The target is riboflavin kinase from Oomycota.

Target sequence: MGEIQALKDFIYLQAKVVEGFGRGGKQLGCPTANLSREDLGEKLEQLSTGIYCGWATVNGHGPYKAVASIGWNPYFKNEVKTVEPHLLHHFEEDFYGATLKLLICGYLRPEMNFPSLESLITAIQNDIKQSEVWLDQTQQSESKMDSFFQKQI

Starting minibinder: MKEMFLKNLGEFRFSEAFYELVKELIEVVKNDEVLSEEKRQEIMKKYEITEKELDQMLEDLKKAKEKDGGKMEINYQDLLELQKVVLSN

The two are predicted to dock like this:
């Protein structure tokens, strides 16, 4: 059963990636893109929490498939909603101060709690696999989508 | 506007080292273990994290345990926030 639901209205987000180079690229993981909260404000408040998929560009490069987690900060401010995009692309070079454009077009599932780290990781891997297939099957030919990404197509 | 490239924008995956770190700390919190200074130093050296980062991760996991009524359930946002603790500059 295809559980991914196309959004009625696609969500178009643009934000600067916050500068910062953690240690994770070598030992503890790949760095994630942090989006400027000023650019997301009202749109973020209107989004339900959950796991989404779509497309993203970085400084005009792409578009790349993306999975995005929209959730609450669990420990610092339970009232602060966040968007955590994950681009499904391996970058060969580092880019500084990039502008991220994110199109959210599919909804996968609500946030879930898991009894083990292994089960959580399995779910994330499944989210990625489902998103890749669904995005390949979904035609992204809307002119608004093309103009939003400009020069990526 | 200058074209800038995002450094270290790679695969959005958790490394094996991060996975092992989080798994180890989950067991510490789950069992209400108090780490000896020797064990703390061992973890900090192995994963190249600071004492502040270690303590923050432990505190975050303890809050998650309290939220779950003593059970250690974890979600995607919990894992992402733990990763941000150790990936910040």
């Amino acid at each position: 059963m295809g559980e991914i639901q196309a959004l009625k209205d696609f969500i178009y987000l643009q934000a600067k990636v916050v500068e910062g180079f953690g240690r994770g690229g070598k030992q503890l993981g790949c760095p994630t893109a942090n989006l400027s909260r000023e650019d997301l404000g009202e749109k973020l408040e209107q989004l339900s929490t959950g796991i989404y998929c779509g497309w993203a560009t970085v400084n005009g490069h792409g578009p790349y498939k993306a999975v995005a987690s929209i959730g609450w900060n669990p420990y610092f401010k339970n009232e602060v909603k966040t968007v955590e995009p994950h681009l499904l692309h391996h970058f060969e070079e580092d880019f500084y101060g990039a502008t991220l454009k994110l199109l959210i077009c599919g909804y996968l599932r609500p946030e879930m709690n898991f009894p083990s780290l292994e089960s959580l990781i399995t779910a994330i891997q499944n989210d990625i696999k489902q998103s890749e297939v669904w995005l390949d099957q979904t035609q992204q030919s809307e002119s608004k989508m093309d103009s939003f990404f400009q020069k990526q197509i | 506007m200058k074209e800038m490239f995002l450094k270290n924008l790679g695969e959005f995956r958790f490394s094996e080292a991060f996975y092992e770190l989080v798994k180890e700390l989950i067991e510490v919190v789950k069992n209400d273990e108090v780490l000896s200074e020797e064990k703390r130093q061992e973890i900090m050296k192995k994963y190249e994290i600071t004492e502040k980062e270690l303590d923050q991760m432990l505190e975050d996991l303890k809050k998650a345990k309290e939220k779950d009524g003593g059970k250690m359930e974890i979600n995607y946002q919990d894992l992402l926030e733990l990763q941000k603790v150790v990936l910040s500059n």

All structures and binding outcomes here are computed predictions, not measurements.

The first candidate carries two loop swaps, M4F and F12Y. The binder's Met4 rests on target Tyr96, and its Phe12 on target His86. Predicted recognition of the target is about equal to that of the starting design, which remains the parent sequence. Phe4 finds no lasting partner and Tyr12 only grazes target Cys30, so neither original contact seems essential.

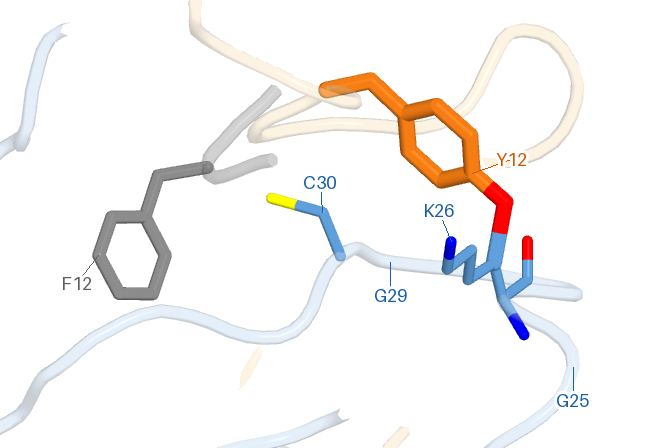
F12Y near target Lys26 and Cys30, with the old side chain overlaid in gray, the new one orange and target residues blue. Dashes in these pictures mark polar contacts in a single prediction; the description keeps to bonds found in a majority of the models.

Next come S15I and L87H. The binder's loop residue Ser15 hydrogen-bonds to the backbone of target Gln27 and Leu28, while Leu87 in helix 4 pairs its backbone with target Gly22. Probably, these swaps leave the binder binding less tightly, and they are dropped. The candidate cannot be placed reliably, so contacts cannot say which is responsible.

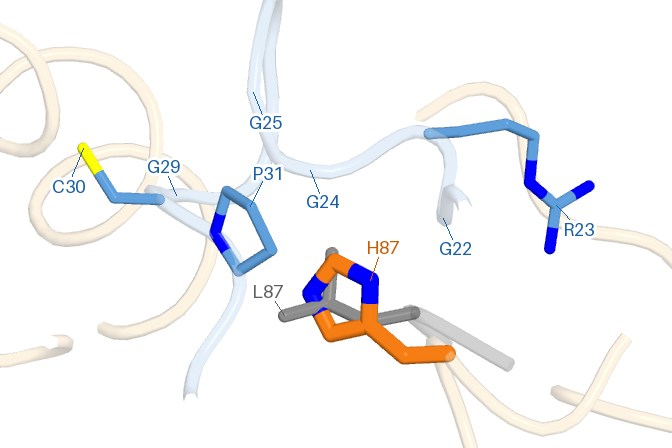
L87H overlaid on the parent pose, near target Gly22, Arg23 and Cys30.

D68N changes a helix 3 aspartate with no stable target contact. It likely makes a tighter binder, and joins the parent sequence. The binder repositions, and Asn68 hydrogen-bonds to target Asn113, plausibly because an amide can donate as well as accept a hydrogen bond.

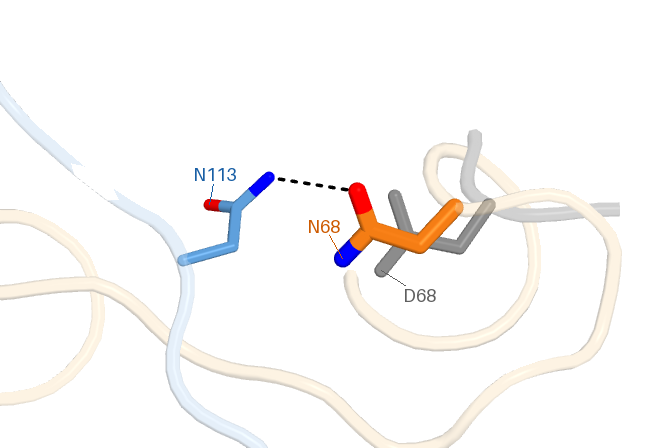
D68N beside target Asn113.

F14D, Y19F and E73W come together. In the binder's loops, Phe14 has no regular partner and Glu73 lies against target Asn113 and Phe114; Tyr19 in helix 1 covers target Leu117 and Ile121. Grafting these swaps onto the parent sequence is predicted to loosen its grip greatly, and none is kept. Without a trustworthy pose, the cause stays unresolved.

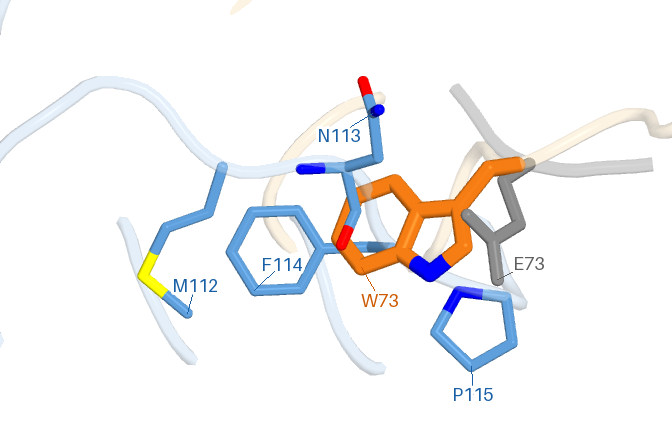
E73W overlaid on the parent pose, near target Asn113, Phe114 and Pro115.

D60I and E81A remove two binder carboxylates. Asp60 in helix 3 hydrogen-bonds to target Tyr75, while Glu81 in helix 4 bonds to target Asn73 and touches Pro74. With these swaps, the modelled binder holds the target far more firmly, and both are carried forward. In a shifted pose, Ala81 sits against target Pro74 and Tyr75, which Ile60 only brushes. Those rings may prefer nonpolar neighbours to charges that are costly to desolvate, though neither swap can be credited alone.

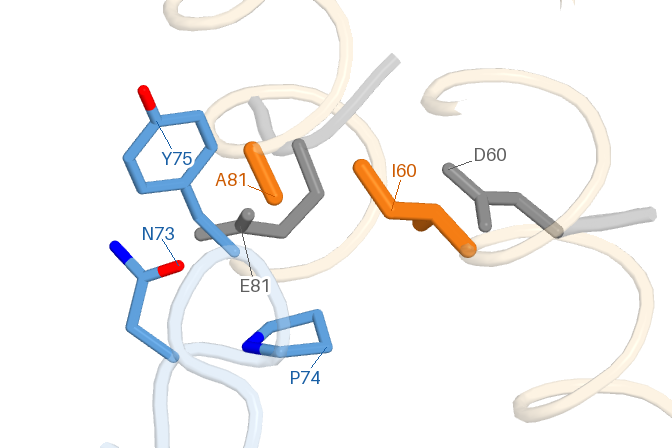
E81A and D60I around target Asn73, Pro74 and Tyr75.

E3D and F5H in the binder's opening loop, with E16R in helix 1, replace residues lacking persistent target contacts. Predicted affinity comes out about even with the parent sequence, which stays. The pose moves, but the new side chains remain unengaged, probably explaining the indifference.

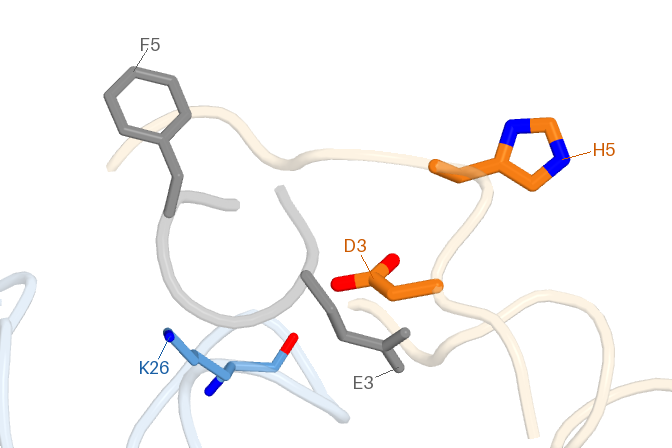
F5H and E3D near target Lys26, with the old binder overlaid.

The next candidate combines L6R, R13G and K23R. The binder's loop residues Leu6 and Arg13 have no settled partners; Lys23 in helix 1 leans on target Leu117 and forms a salt bridge with Glu118. Computed recognition improves, making this the parent sequence. Arg23 keeps those interactions and also lies against Glu118, Gly13 skims target Lys26 and Gln27, and Arg6 stays free. Arginine's broader head may help, but the binder also shifts, and the contributions cannot be separated.

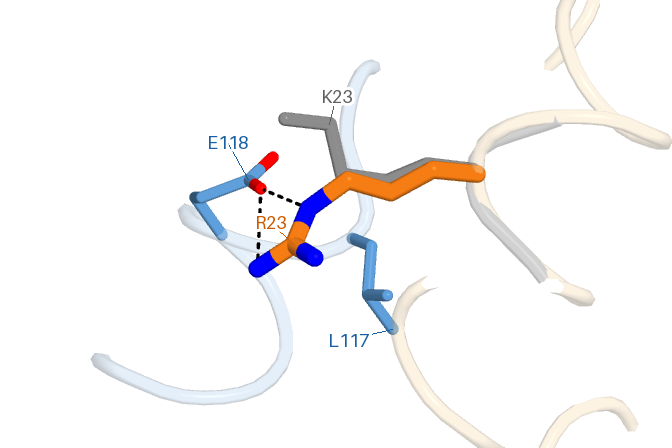
K23R beside target Leu117 and Glu118.

K84R alters a helix 4 lysine lying against target Phe21 and Tyr75. It probably leaves the binder binding about as tightly, and is not adopted. Arg84 additionally reaches target Asn34 and Phe76, a reminder that a wider footprint need not help.

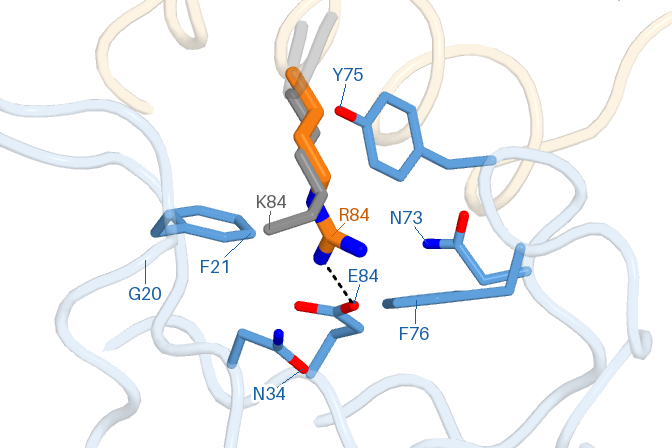
K84R among target Phe21, Asn34, Tyr75 and Phe76.

R6Y, F12D and L82M follow. The binder's Arg6 and helix 4 residue Leu82 make no lasting contact, whereas its loop residue Phe12 now lies along a target helix at Ile121, Ile124, Gln125 and Ile128. The trio likely makes a tighter binder, and becomes the parent sequence. Asp12 hydrogen-bonds to target Gln125, Tyr6 grazes target Gln27, and Met82 remains unengaged. Binder Glu11 gains a backbone hydrogen bond to target His86, so better seating of the loop may offset the lost aromatic packing, although no swap is isolated.

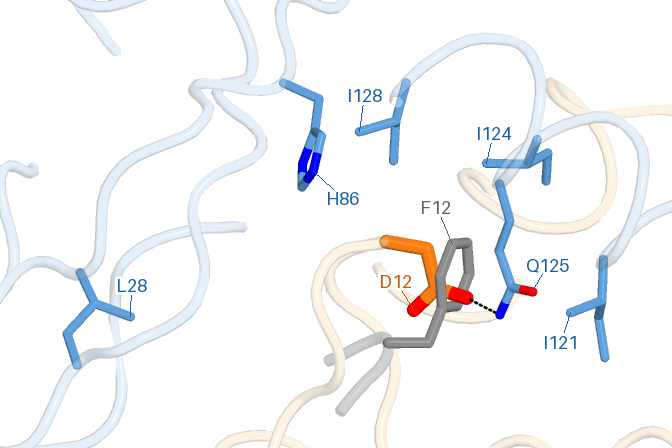
F12D near target His86, Ile121, Ile124, Gln125 and Ile128.

Y76W is paired with K84R, both in helix 4. Tyr76 touches target Ser69 and Ile124 and makes a backbone hydrogen bond to Glu111; Lys84 now engages target Asn34 and Tyr75 and forms a salt bridge with Glu84. Grafting on this pair leaves the predicted grip essentially unchanged, so the parent sequence stands. Trp76 meets target Ile51, Val67, Ile124 and Asp127, while Arg84 rests on target Tyr75 and Phe76. Added packing may balance the lost polar bonds.

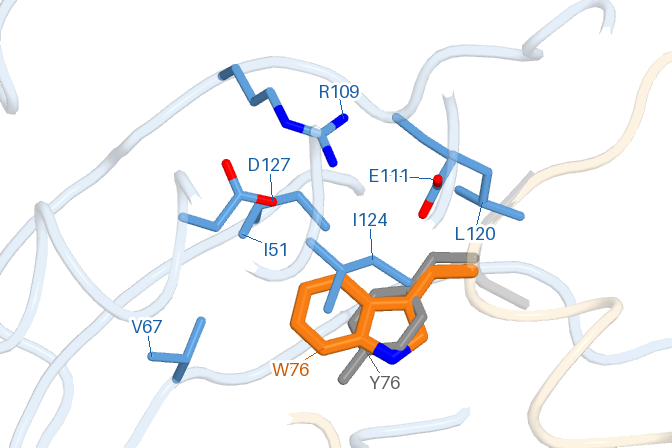
Y76W among target Ile51, Val67, Ile124 and Asp127.

Q83I replaces a helix 4 glutamine that just reaches target Phe21 and Cys30. With it, the binder is expected to hold about as firmly, and the swap is set aside. Ile83 settles against Cys30, but binder Gln77 loses target Asn73, perhaps cancelling any benefit.

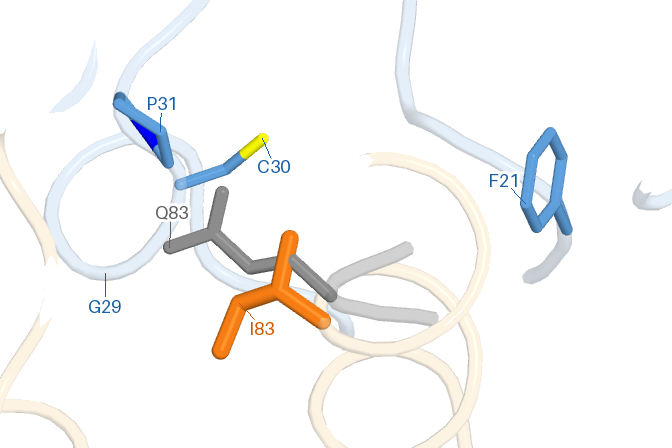
Q83I near target Phe21 and Cys30.

K63Y and N75R are tried next. Lys63 in helix 3 hydrogen-bonds to the backbone of target Lys77; the binder's loop residue Asn75 touches target Glu111 and bonds to Asn113. Computed affinity comes out roughly even, and the parent sequence is retained. Tyr63 preserves the backbone bond, while Arg75 exchanges the Asn113 bond for one to the backbone of target Trp72 and a salt bridge with Glu111. Binder Ala81 and Lys84 lose target Tyr75, which may offset these gains.

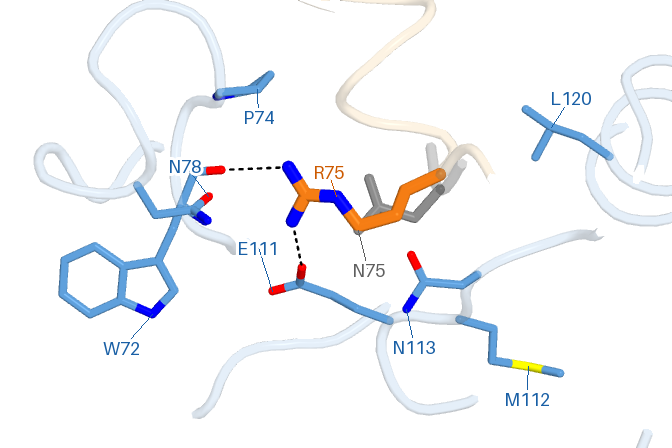
N75R near target Trp72, Glu111 and Asn113.

E11Y, K63R and N75I revisit those two residues and also change the binder's loop residue Glu11, which has a backbone bond to target His86 but sits near the like-charged target Glu132. Predicted recognition is far poorer than in the parent sequence, and all three are discarded. No dependable pose emerges. Isoleucine's side chain cannot hydrogen-bond to Asn113, but Arg75 also gave up that bond, so its loss alone is a doubtful explanation.

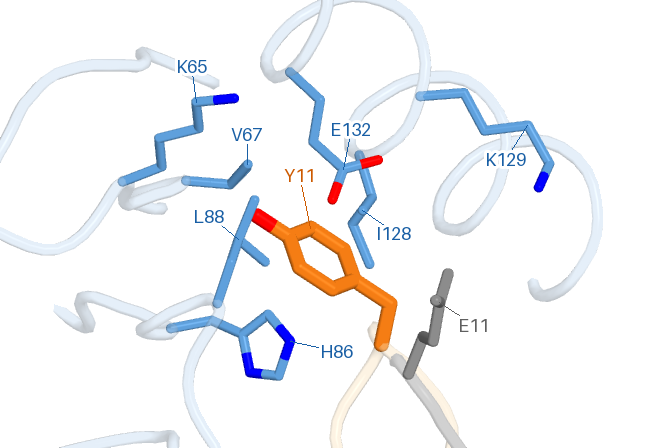
E11Y overlaid on the parent pose, near target His86 and Glu132.

Another candidate carries M72Y, Y76T and A81Y. The binder's loop residue Met72 skims target Phe114 and Pro115; in helix 4, Tyr76 engages target Ser69, Glu111 and Ile124, and Ala81 meets target Pro74 and Tyr75. Probably, the swaps leave the binder binding less tightly, and none is retained. Tyr72 remains marginal, Thr76 scarcely reaches its neighbours, and Tyr81 extends to target Phe21 and Asn73. The bond from binder Asn68 to target Asn113 disappears. Threonine may underfill its space, or the bulk at 81 may displace the binder.

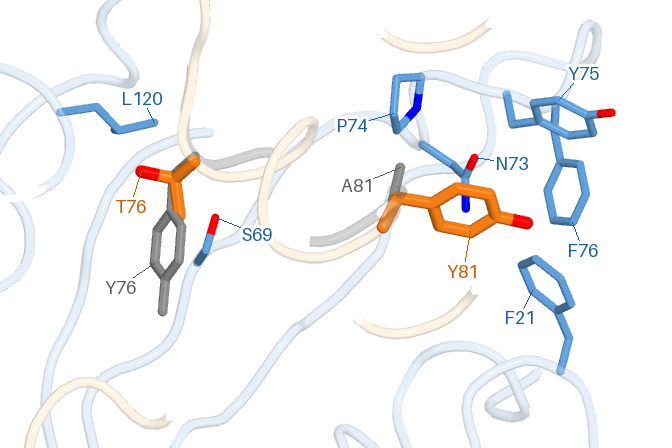
Y76T and A81Y near target Phe21, Ser69, Pro74 and Tyr75.

V22R and S88D each introduce a charge. Val22 in helix 1 rests on target Leu117, and Ser88 in helix 4 hydrogen-bonds to target Tyr75. The pair likely makes a much looser binder, and is dropped. There is no reliable pose to inspect, but charges beside these largely nonpolar target side chains could be costly.

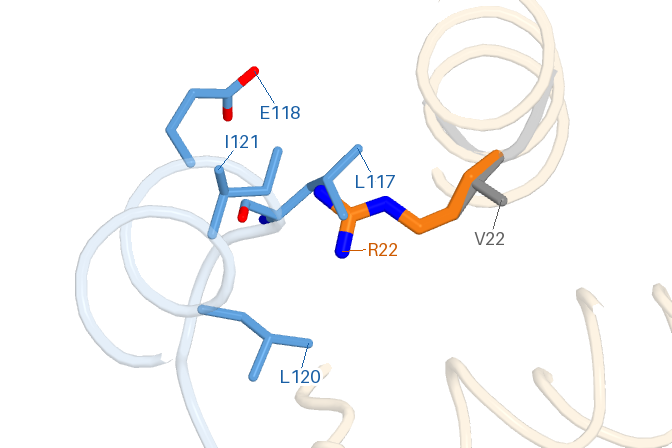
V22R overlaid on the parent pose, near target Leu117 and Ile121.

N75S shortens the binder's loop asparagine that touches target Glu111 and bonds to Asn113. Grafting it on leaves the modelled grip about unchanged, and the parent sequence stays. Ser75 only brushes these residues, suggesting that the asparagine's hydrogen bond is dispensable.

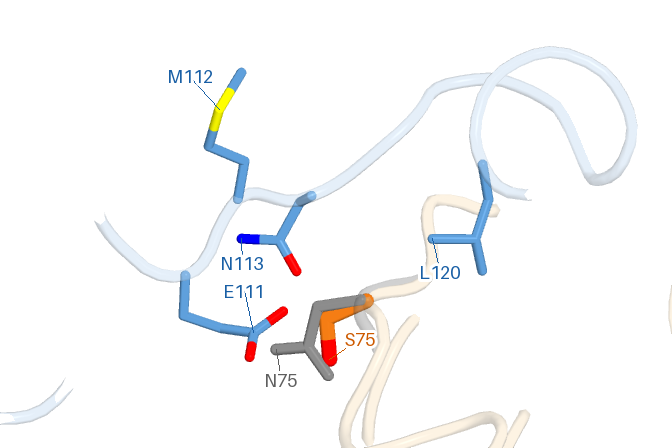
N75S near target Glu111, Met112 and Asn113.

The best design overall, predicted to bind far better than the start, carries L6Y, F12D, R13G, K23R, D60I, D68N, E81A and L82M.

Its sequence: MKEMFYKNLGEDGFSEAFYELVRELIEVVKNDEVLSEEKRQEIMKKYEITEKELDQMLEILKKAKEKNGGKMEINYQDLLAMQKVVLSN

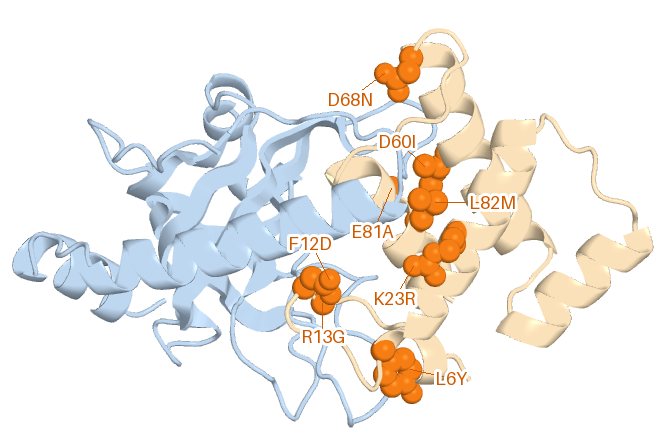
The final complex, with the target pale blue, the binder pale orange and side chains differing from the start as orange spheres.

The predictions favor uncharged binder residues around target Pro74 and Tyr75, notably a small Ala81 together with Ile60, and an amide at 68 for target Asn113. The target's Leu117, Leu120 and Ile121 patch is covered by the binder's hydrophobic Tyr19, Val22, Ile74 and Leu79, with Arg23 pairing with target Glu118 alongside. Binder position 76 appears to want a large aromatic against target Ile124.

The favored design also has polar links from binder Asp12 to target Gln125, from Gln77 to target Ser69, Asn73 and Thr82, and from the Ile74 backbone to target Phe114, though their individual worth is untested. Binder positions 3 to 5, 16, 75, 83 and 84 tolerate some variation. The predictions disfavor combinations that put charges at 22 and 88, or shrink 76 while enlarging 81, as well as the sets S15I/L87H, F14D/Y19F/E73W and E11Y/K63R/N75I, within which no single swap can be blamed.